Target, a MIR domain-containing protein from Mesorhizobium (possibly a single domain of it): MGNFKVEMMDGDAVLKSTEVQSNSDVQAAKSAVTKPVEPGRAGNGSWLRVTHIASGRTSQFRFA

Starting antibody Fv, numbered sequentially along each chain: VH: QVQLPESGPRLVKPSETLSLTCSVSGESISNSRLSWTWIRQHPGKGLEWIGNIYGFGIAFYSPSLKTRLTISIDTSKNQFYLRLNSATAADTAVYYCARGRLRGIGRRLIILGLAVWGQGTTVTVSS VL: DIVMTQSPLSLPVTPGEPASISCRSSQSLKNEIGINLLDWYLQKPGQSPQLLIYLASNRASGVPDRFSGSGSGTYFTLKISRVEAEDVGVYYCMQDLQFESTFGQGTKVEIK

Backbone model:
């Protein structure tokens, strides 16, 4: 379990953020939204940025 | 002038799906700088945020309703919808739709409050 | 989840006098760029809610300048410098920091 920040992105702008406890960045992303997500950023405008708070490590997710 | 009339059945039987429509006039629902929100108010009680959907199609839901709730957009009809499955008497309320405008501030895109509201529609869940 | 707590829950007022309503959040509503994501609404009797103040201190279009918002972090105040009869109703704060927003429980303002 770790603390993750999940940010809803439109391009490079942050719309919203939340903090969740989760076992992984993937699970943090999936738990924060209702649409399916996949690793990686698509070329579209909307995506999720997930930061592991303790390490500062970030990951990107796209909507399926 | 932007208007947001809510519509749908006023009486819903327990266990059935509560379905409401918010019709948008005066602007495009698909505008990516707009957020569309459902709020409800139980008799004699305060406001409860239910969920929202952005013009680009991503929705967020109140944790207490999340397992029963769907919010969606139909851009061709310029409408957005509320579906609440497995209705109970506790879902009896006035339902409002509302619109928020997003503004870029620094590296953030922030909703400037819910400036436009519908007139509200009363839904009763009863046998 | 962020809990929003308003005080007082009931506020009887005399027209012409000031009024003050507070809103506390269980965690800071200030984001990384210093913006407080707290809005105020008024619901007059028999009407839909209307936006009064957005982002803690900005008056919405058409809102009289007797209304002002202040505060930061976890504590916010809405003030009415001189209450008028049309100001009666229920006032709500709402946080918009998280993906899921929450309203305070409301403060009912009525004429004595």

The site lies mainly on the target's strands from K5 to T18, along with the helix and loop at S31 to K35. In the starting design, the heavy-chain CDR-H3 pairs its backbone with target V14, while CDR-H2 lays hydrophobic side chains against target M8 and L15. The light-chain CDR-L3 covers target K16 to T18. All structures and binding outcomes here are computed predictions, with no affinity measurements behind them.

The first candidate, heavy-chain L109->V, looks like a step backward in predicted binding. In the baseline, this CDR-H3 leucine packs against target D10, A13 and L15, and its backbone hydrogen-bonds to that of target V14. The valine variant yields no reliable pose, so its contacts cannot be compared. Valine is shorter and branches closer to the backbone, and it may simply fail to reach the surface leucine covers.

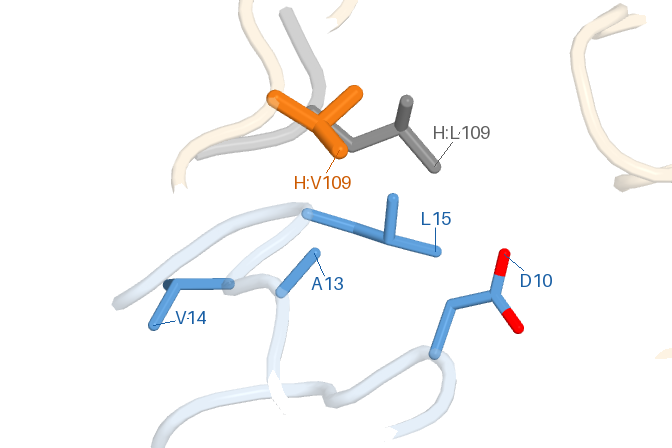
Heavy-chain L109->V near target D10, A13, V14 and L15, with the old side chain in gray, the new one in orange and target residues in blue. Dashes in these pictures mark polar contacts in a single prediction; the text counts only contacts that most of the models share.

In silico, heavy-chain R107->M should leave affinity about where it is. The arginine, also in CDR-H3, makes a backbone hydrogen bond with target V14 but puts its positive charge near target R49. Methionine keeps that bond, removes the like-charge pairing and rests against target D12. The backbone may matter more here than the side chain. The baseline keeps arginine.

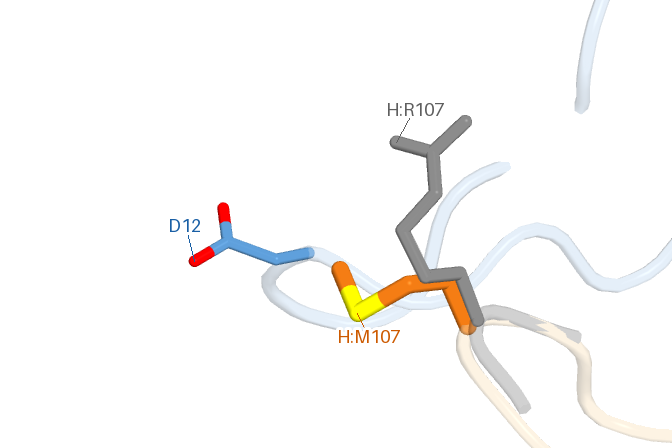
Heavy-chain R107->M beside target D12.

Applied to the baseline, heavy-chain Y61->T is predicted to be binding-neutral. The CDR-H2 tyrosine leans on target T34, which the smaller threonine only grazes, and light-chain F99 also loses its packing against target A32. Neither contact appears to contribute much, and the substitution is not kept.

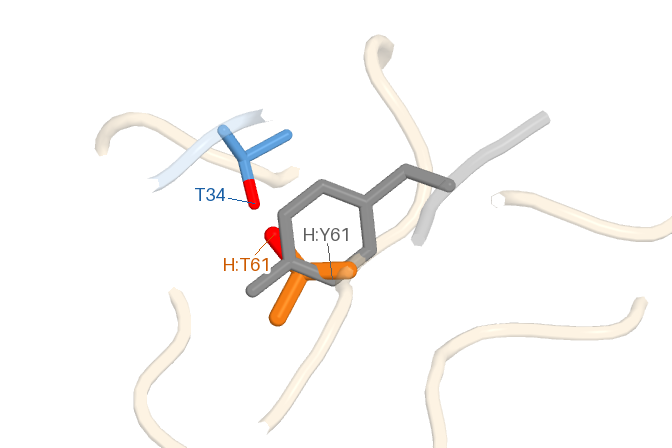
Heavy-chain Y61->T beside target T34.

With heavy-chain R33->K, the candidate is expected to roughly match the baseline as a binder. Arginine and lysine both form a salt bridge from CDR-H1 to target D10, so either positive group seems adequate. The loss of a backbone hydrogen bond between light-chain D96 and target K16 has no evident cost. Arginine stays.

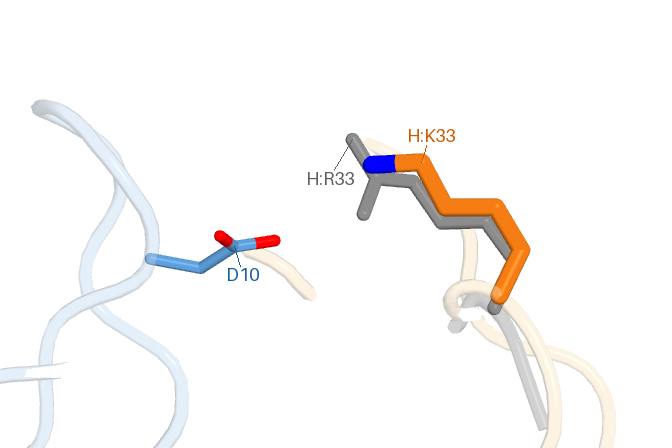
Heavy-chain R33->K beside target D10.

Where heavy-chain N31->T is made, predicted affinity is essentially preserved. Neither residue at this CDR-H1 position holds a lasting contact with the target, so exchanging one small polar side chain for another has little to act on. Light-chain F99 again lets go of target A32, and the baseline is unchanged.

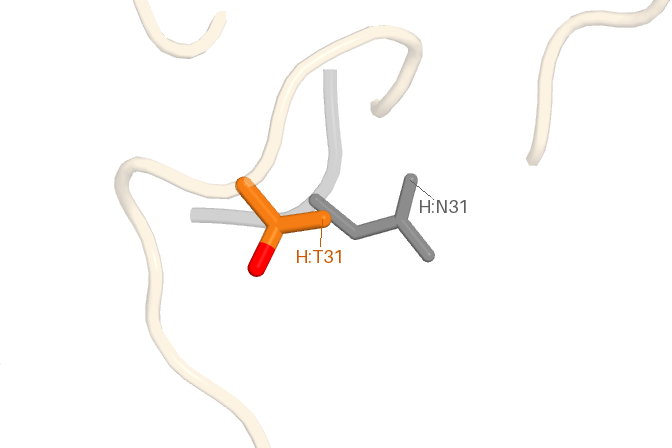
Heavy-chain N31->T, with no target residue close enough to draw.

What heavy-chain F56->L produces in the model is much the same binding. The CDR-H2 phenylalanine packs against target M8 and S46, whereas leucine retains only S46. The ring's contact with the methionine thus looks dispensable, although removing it this way brings no gain. The candidate is set aside.

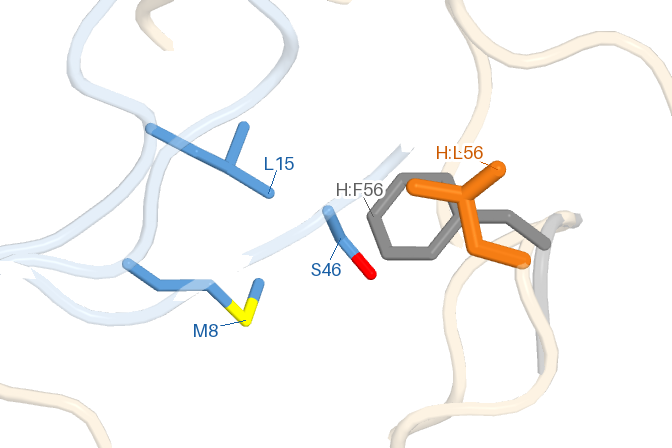
Heavy-chain F56->L with target M8, L15 and S46.

Heavy-chain I111->N looks like a wash in the predictions. This CDR-H3 isoleucine just brushes target K16, and asparagine makes no consistent contact. Trading a hydrophobic side chain for a polar one probably matters little because so little of it meets the target. Isoleucine remains.

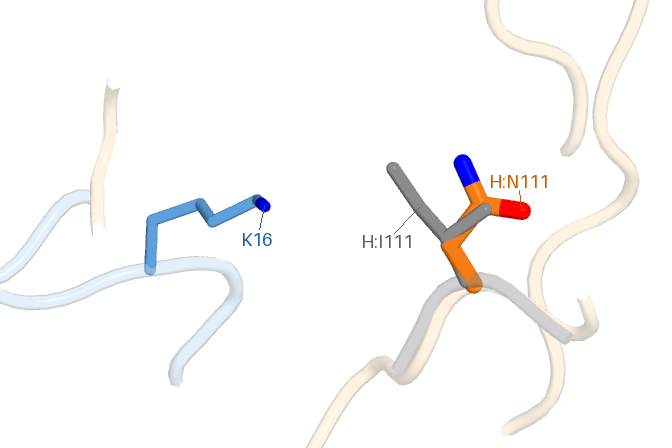
Heavy-chain I111->N near target K16.

In silico, heavy-chain G55->H should raise affinity for the target. The contacts do not explain this, since neither glycine nor histidine engages the target steadily. Replacing a glycine restricts the backbone, so one possibility is that histidine helps shape CDR-H2 between the contacting residues on either side. This candidate becomes the baseline.

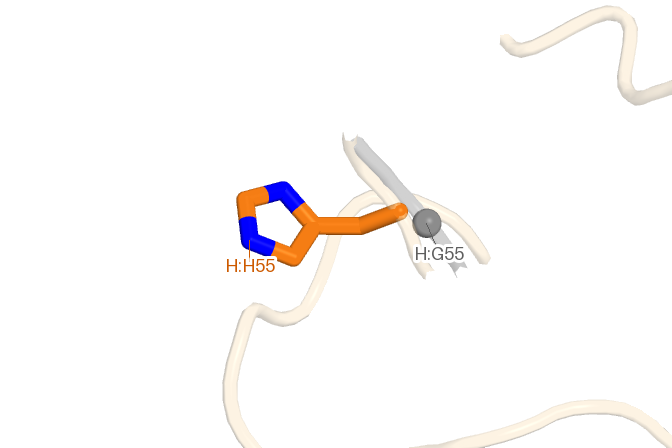
Heavy-chain G55->H, with no target residue within drawing range.

Applied to that baseline, heavy-chain F56->S is predicted to favor binding. Phenylalanine now packs against target M8, L15 and S46, and serine gives up all of this for a slight touch on target D10. Its neighbor, heavy-chain I58, moves from target K35 onto S46, and heavy-chain L102 comes away from target L15. A backbone hydrogen bond to target K16 passes from light-chain Q98 to F99.

Since leucine was neutral here on the earlier baseline, the position does not seem to need a ring. A much smaller, polar residue may give the loop room to settle. Serine is carried forward with heavy-chain H55.

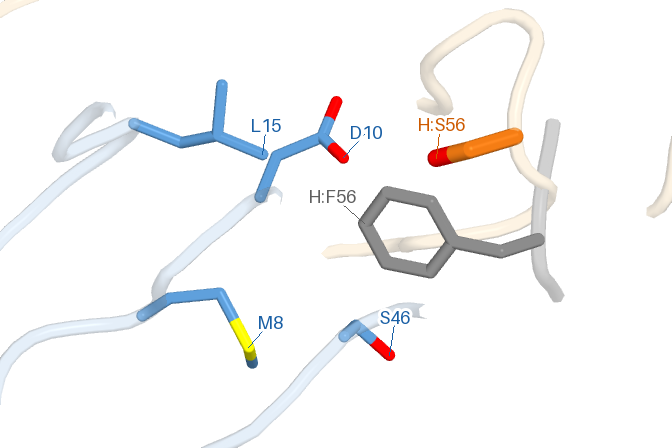
Heavy-chain F56->S with target M8, D10, L15 and S46.

If heavy-chain F60->L goes ahead, the baseline is expected to be matched as a binder. In this baseline the CDR-H2 phenylalanine packs against target M8 and K16, and leucine reaches both. Heavy-chain S56 gains a hydrogen bond to target S46, and light-chain D96 and Q98 replace F99 in backbone hydrogen bonding with target K16. A nonpolar side chain appears sufficient, aromatic or not. Phenylalanine is retained.

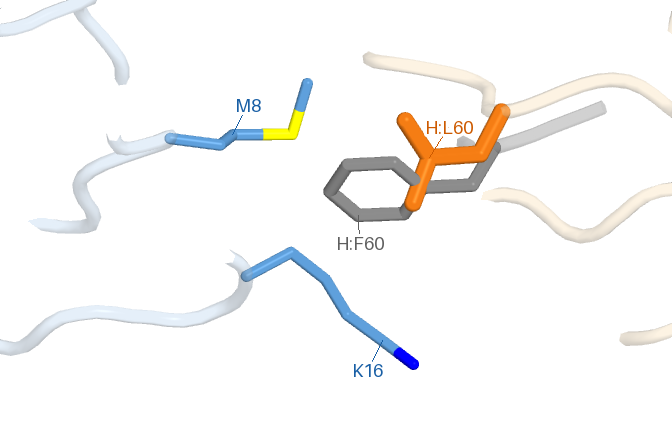
Heavy-chain F60->L with target M8 and K16.

Where heavy-chain R108->N is made, computed affinity holds about level. The CDR-H3 arginine forms a salt bridge with target E7, packs against target V14 and hydrogen-bonds to target S17, while asparagine only skims V14. A new salt bridge between light-chain E32 and target K5 may compensate, or the arginine's contacts may be worth less than they look, as is common for exposed polar pairs. The baseline stands.

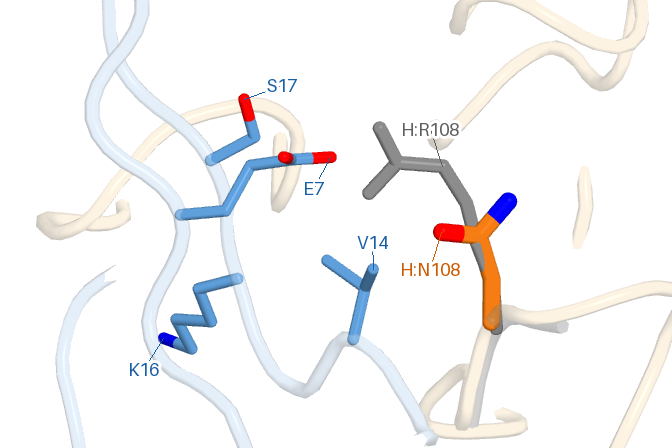
Heavy-chain R108->N with target E7, V14, K16 and S17.

What heavy-chain Y54->N produces is weaker predicted binding. The CDR-H2 tyrosine covers target L15, and the short, polar asparagine has no stable contact at all. Heavy-chain K66 gains a hydrogen bond to the backbone of target S31, and light-chain D96 and Q98 again take over from F99 at target K16. These shifts apparently cannot make up for lost hydrophobic cover on the leucine, so tyrosine stays.

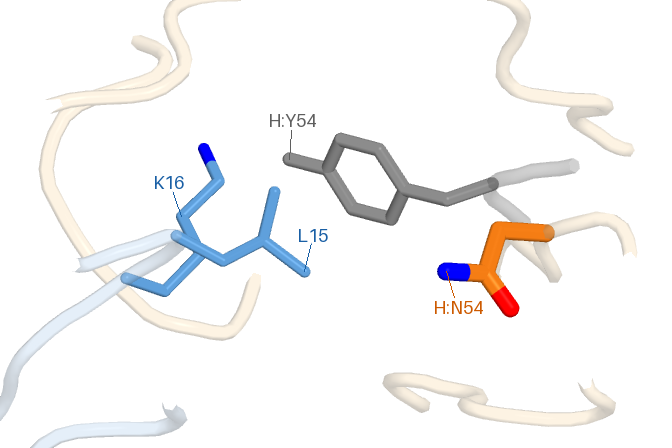
Heavy-chain Y54->N with target L15 and K16.

Heavy-chain F60->Y looks like a large step backward in predicted binding. Tyrosine still packs against target M8 but no longer against K16. Heavy-chain I58 loses target S46, and light-chain F99 loses its backbone hydrogen bond to target K16. New contacts from heavy-chain A59, L102 and R108, to target T34, L15 and V14 respectively, do not rescue it.

Because leucine is tolerated here, the likely trouble is the added hydroxyl, which lengthens the side chain and needs a polar partner in a largely nonpolar spot. The candidate is dropped.

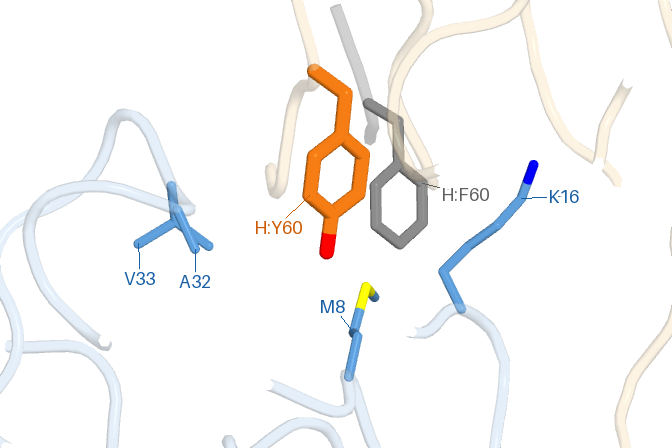
Heavy-chain F60->Y with target M8, K16, A32 and V33.

In silico, light-chain Q98->N should increase affinity. Both amides sit in CDR-L3 in only glancing contact with target K16, S17 and T18, so the contacts offer no explanation. The shorter side chain might fit more easily beside light-chain F99, but that is conjecture. The substitution joins the baseline.

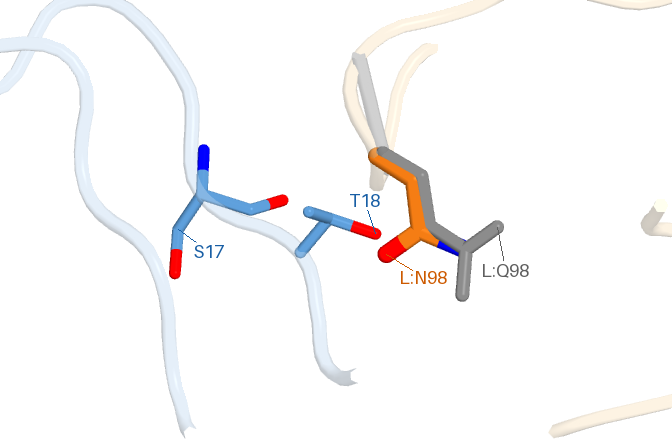
Light-chain Q98->N near target S17 and T18.

Applied to the baseline, heavy-chain I58->W is predicted to strongly disfavor binding. The CDR-H2 isoleucine packs against target M8 and S46, and tryptophan extends this to target W47, L48 and F63. The rest of the interface shifts as well. Heavy-chain Y54 and L102 pick up target M8 and L15 respectively, heavy-chain R107 moves away from target R49, and light-chain D96 gains a backbone hydrogen bond to target K16.

However, that lysine loses both its hydrogen bond with heavy-chain N52 and its packing with heavy-chain F60. The bulky indole probably forces a poorer overall fit, despite touching more of the target. Isoleucine is kept.

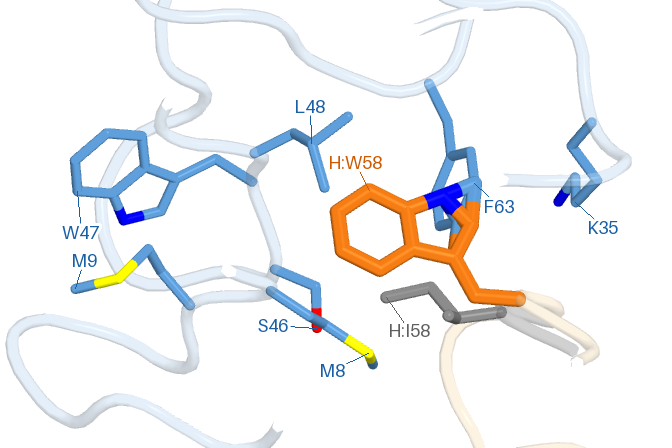
Heavy-chain I58->W with target M8, K35, S46, W47, L48 and F63, showing the old binder laid onto the new pose.

The best design carries heavy-chain G55->H + heavy-chain F56->S + light-chain Q98->N. It is predicted to bind far better than the starting design, with a confidently modelled interface.

Final sequence: VH: QVQLPESGPRLVKPSETLSLTCSVSGESISNSRLSWTWIRQHPGKGLEWIGNIYHSGIAFYSPSLKTRLTISIDTSKNQFYLRLNSATAADTAVYYCARGRLRGIGRRLIILGLAVWGQGTTVTVSS VL: DIVMTQSPLSLPVTPGEPASISCRSSQSLKNEIGINLLDWYLQKPGQSPQLLIYLASNRASGVPDRFSGSGSGTYFTLKISRVEAEDVGVYYCMQDLNFESTFGQGTKVEIK

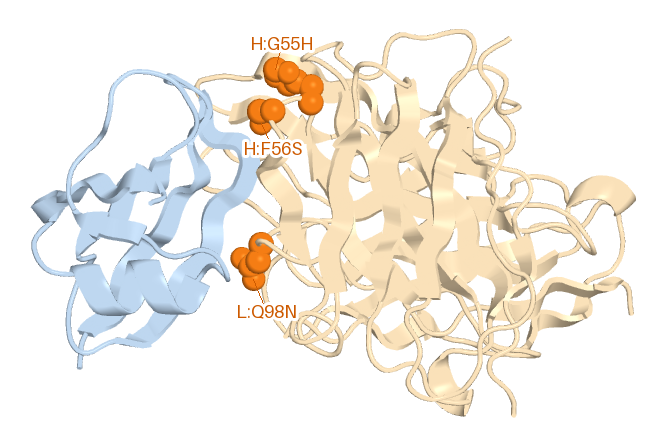
The final complex, with the target in pale blue, the binder in pale orange and the side chains that differ from the start as orange spheres.

For this target, the predictions favor hydrophobic cover over M8 and L15, held in place by backbone pairing between CDR-H3 and target V14. On the heavy chain, that means leucine at 109, a large side chain such as tyrosine at 54, isoleucine at 58, and phenylalanine or leucine at 60. Target K16 is the other focus, with a hydrogen bond from heavy-chain N52, a salt bridge from light-chain D96, and packing from light-chain F99 and heavy-chain Y54 and F60. Heavy-chain N52 and light-chain D96 and F99 are never substituted, so their importance is inferred from the structure alone.

Around this core, the predictions prefer histidine at heavy-chain 55, a small polar serine at heavy-chain 56 and asparagine at light-chain 98, none of which makes much direct contact. Heavy-chain 31, 33, 61, 107, 108 and 111 each tolerate the one alternative tried. The changes predicted to hurt are shrinking heavy-chain L109 or Y54 and, most of all, adding a hydroxyl to heavy-chain F60 or the bulk of tryptophan at heavy-chain 58.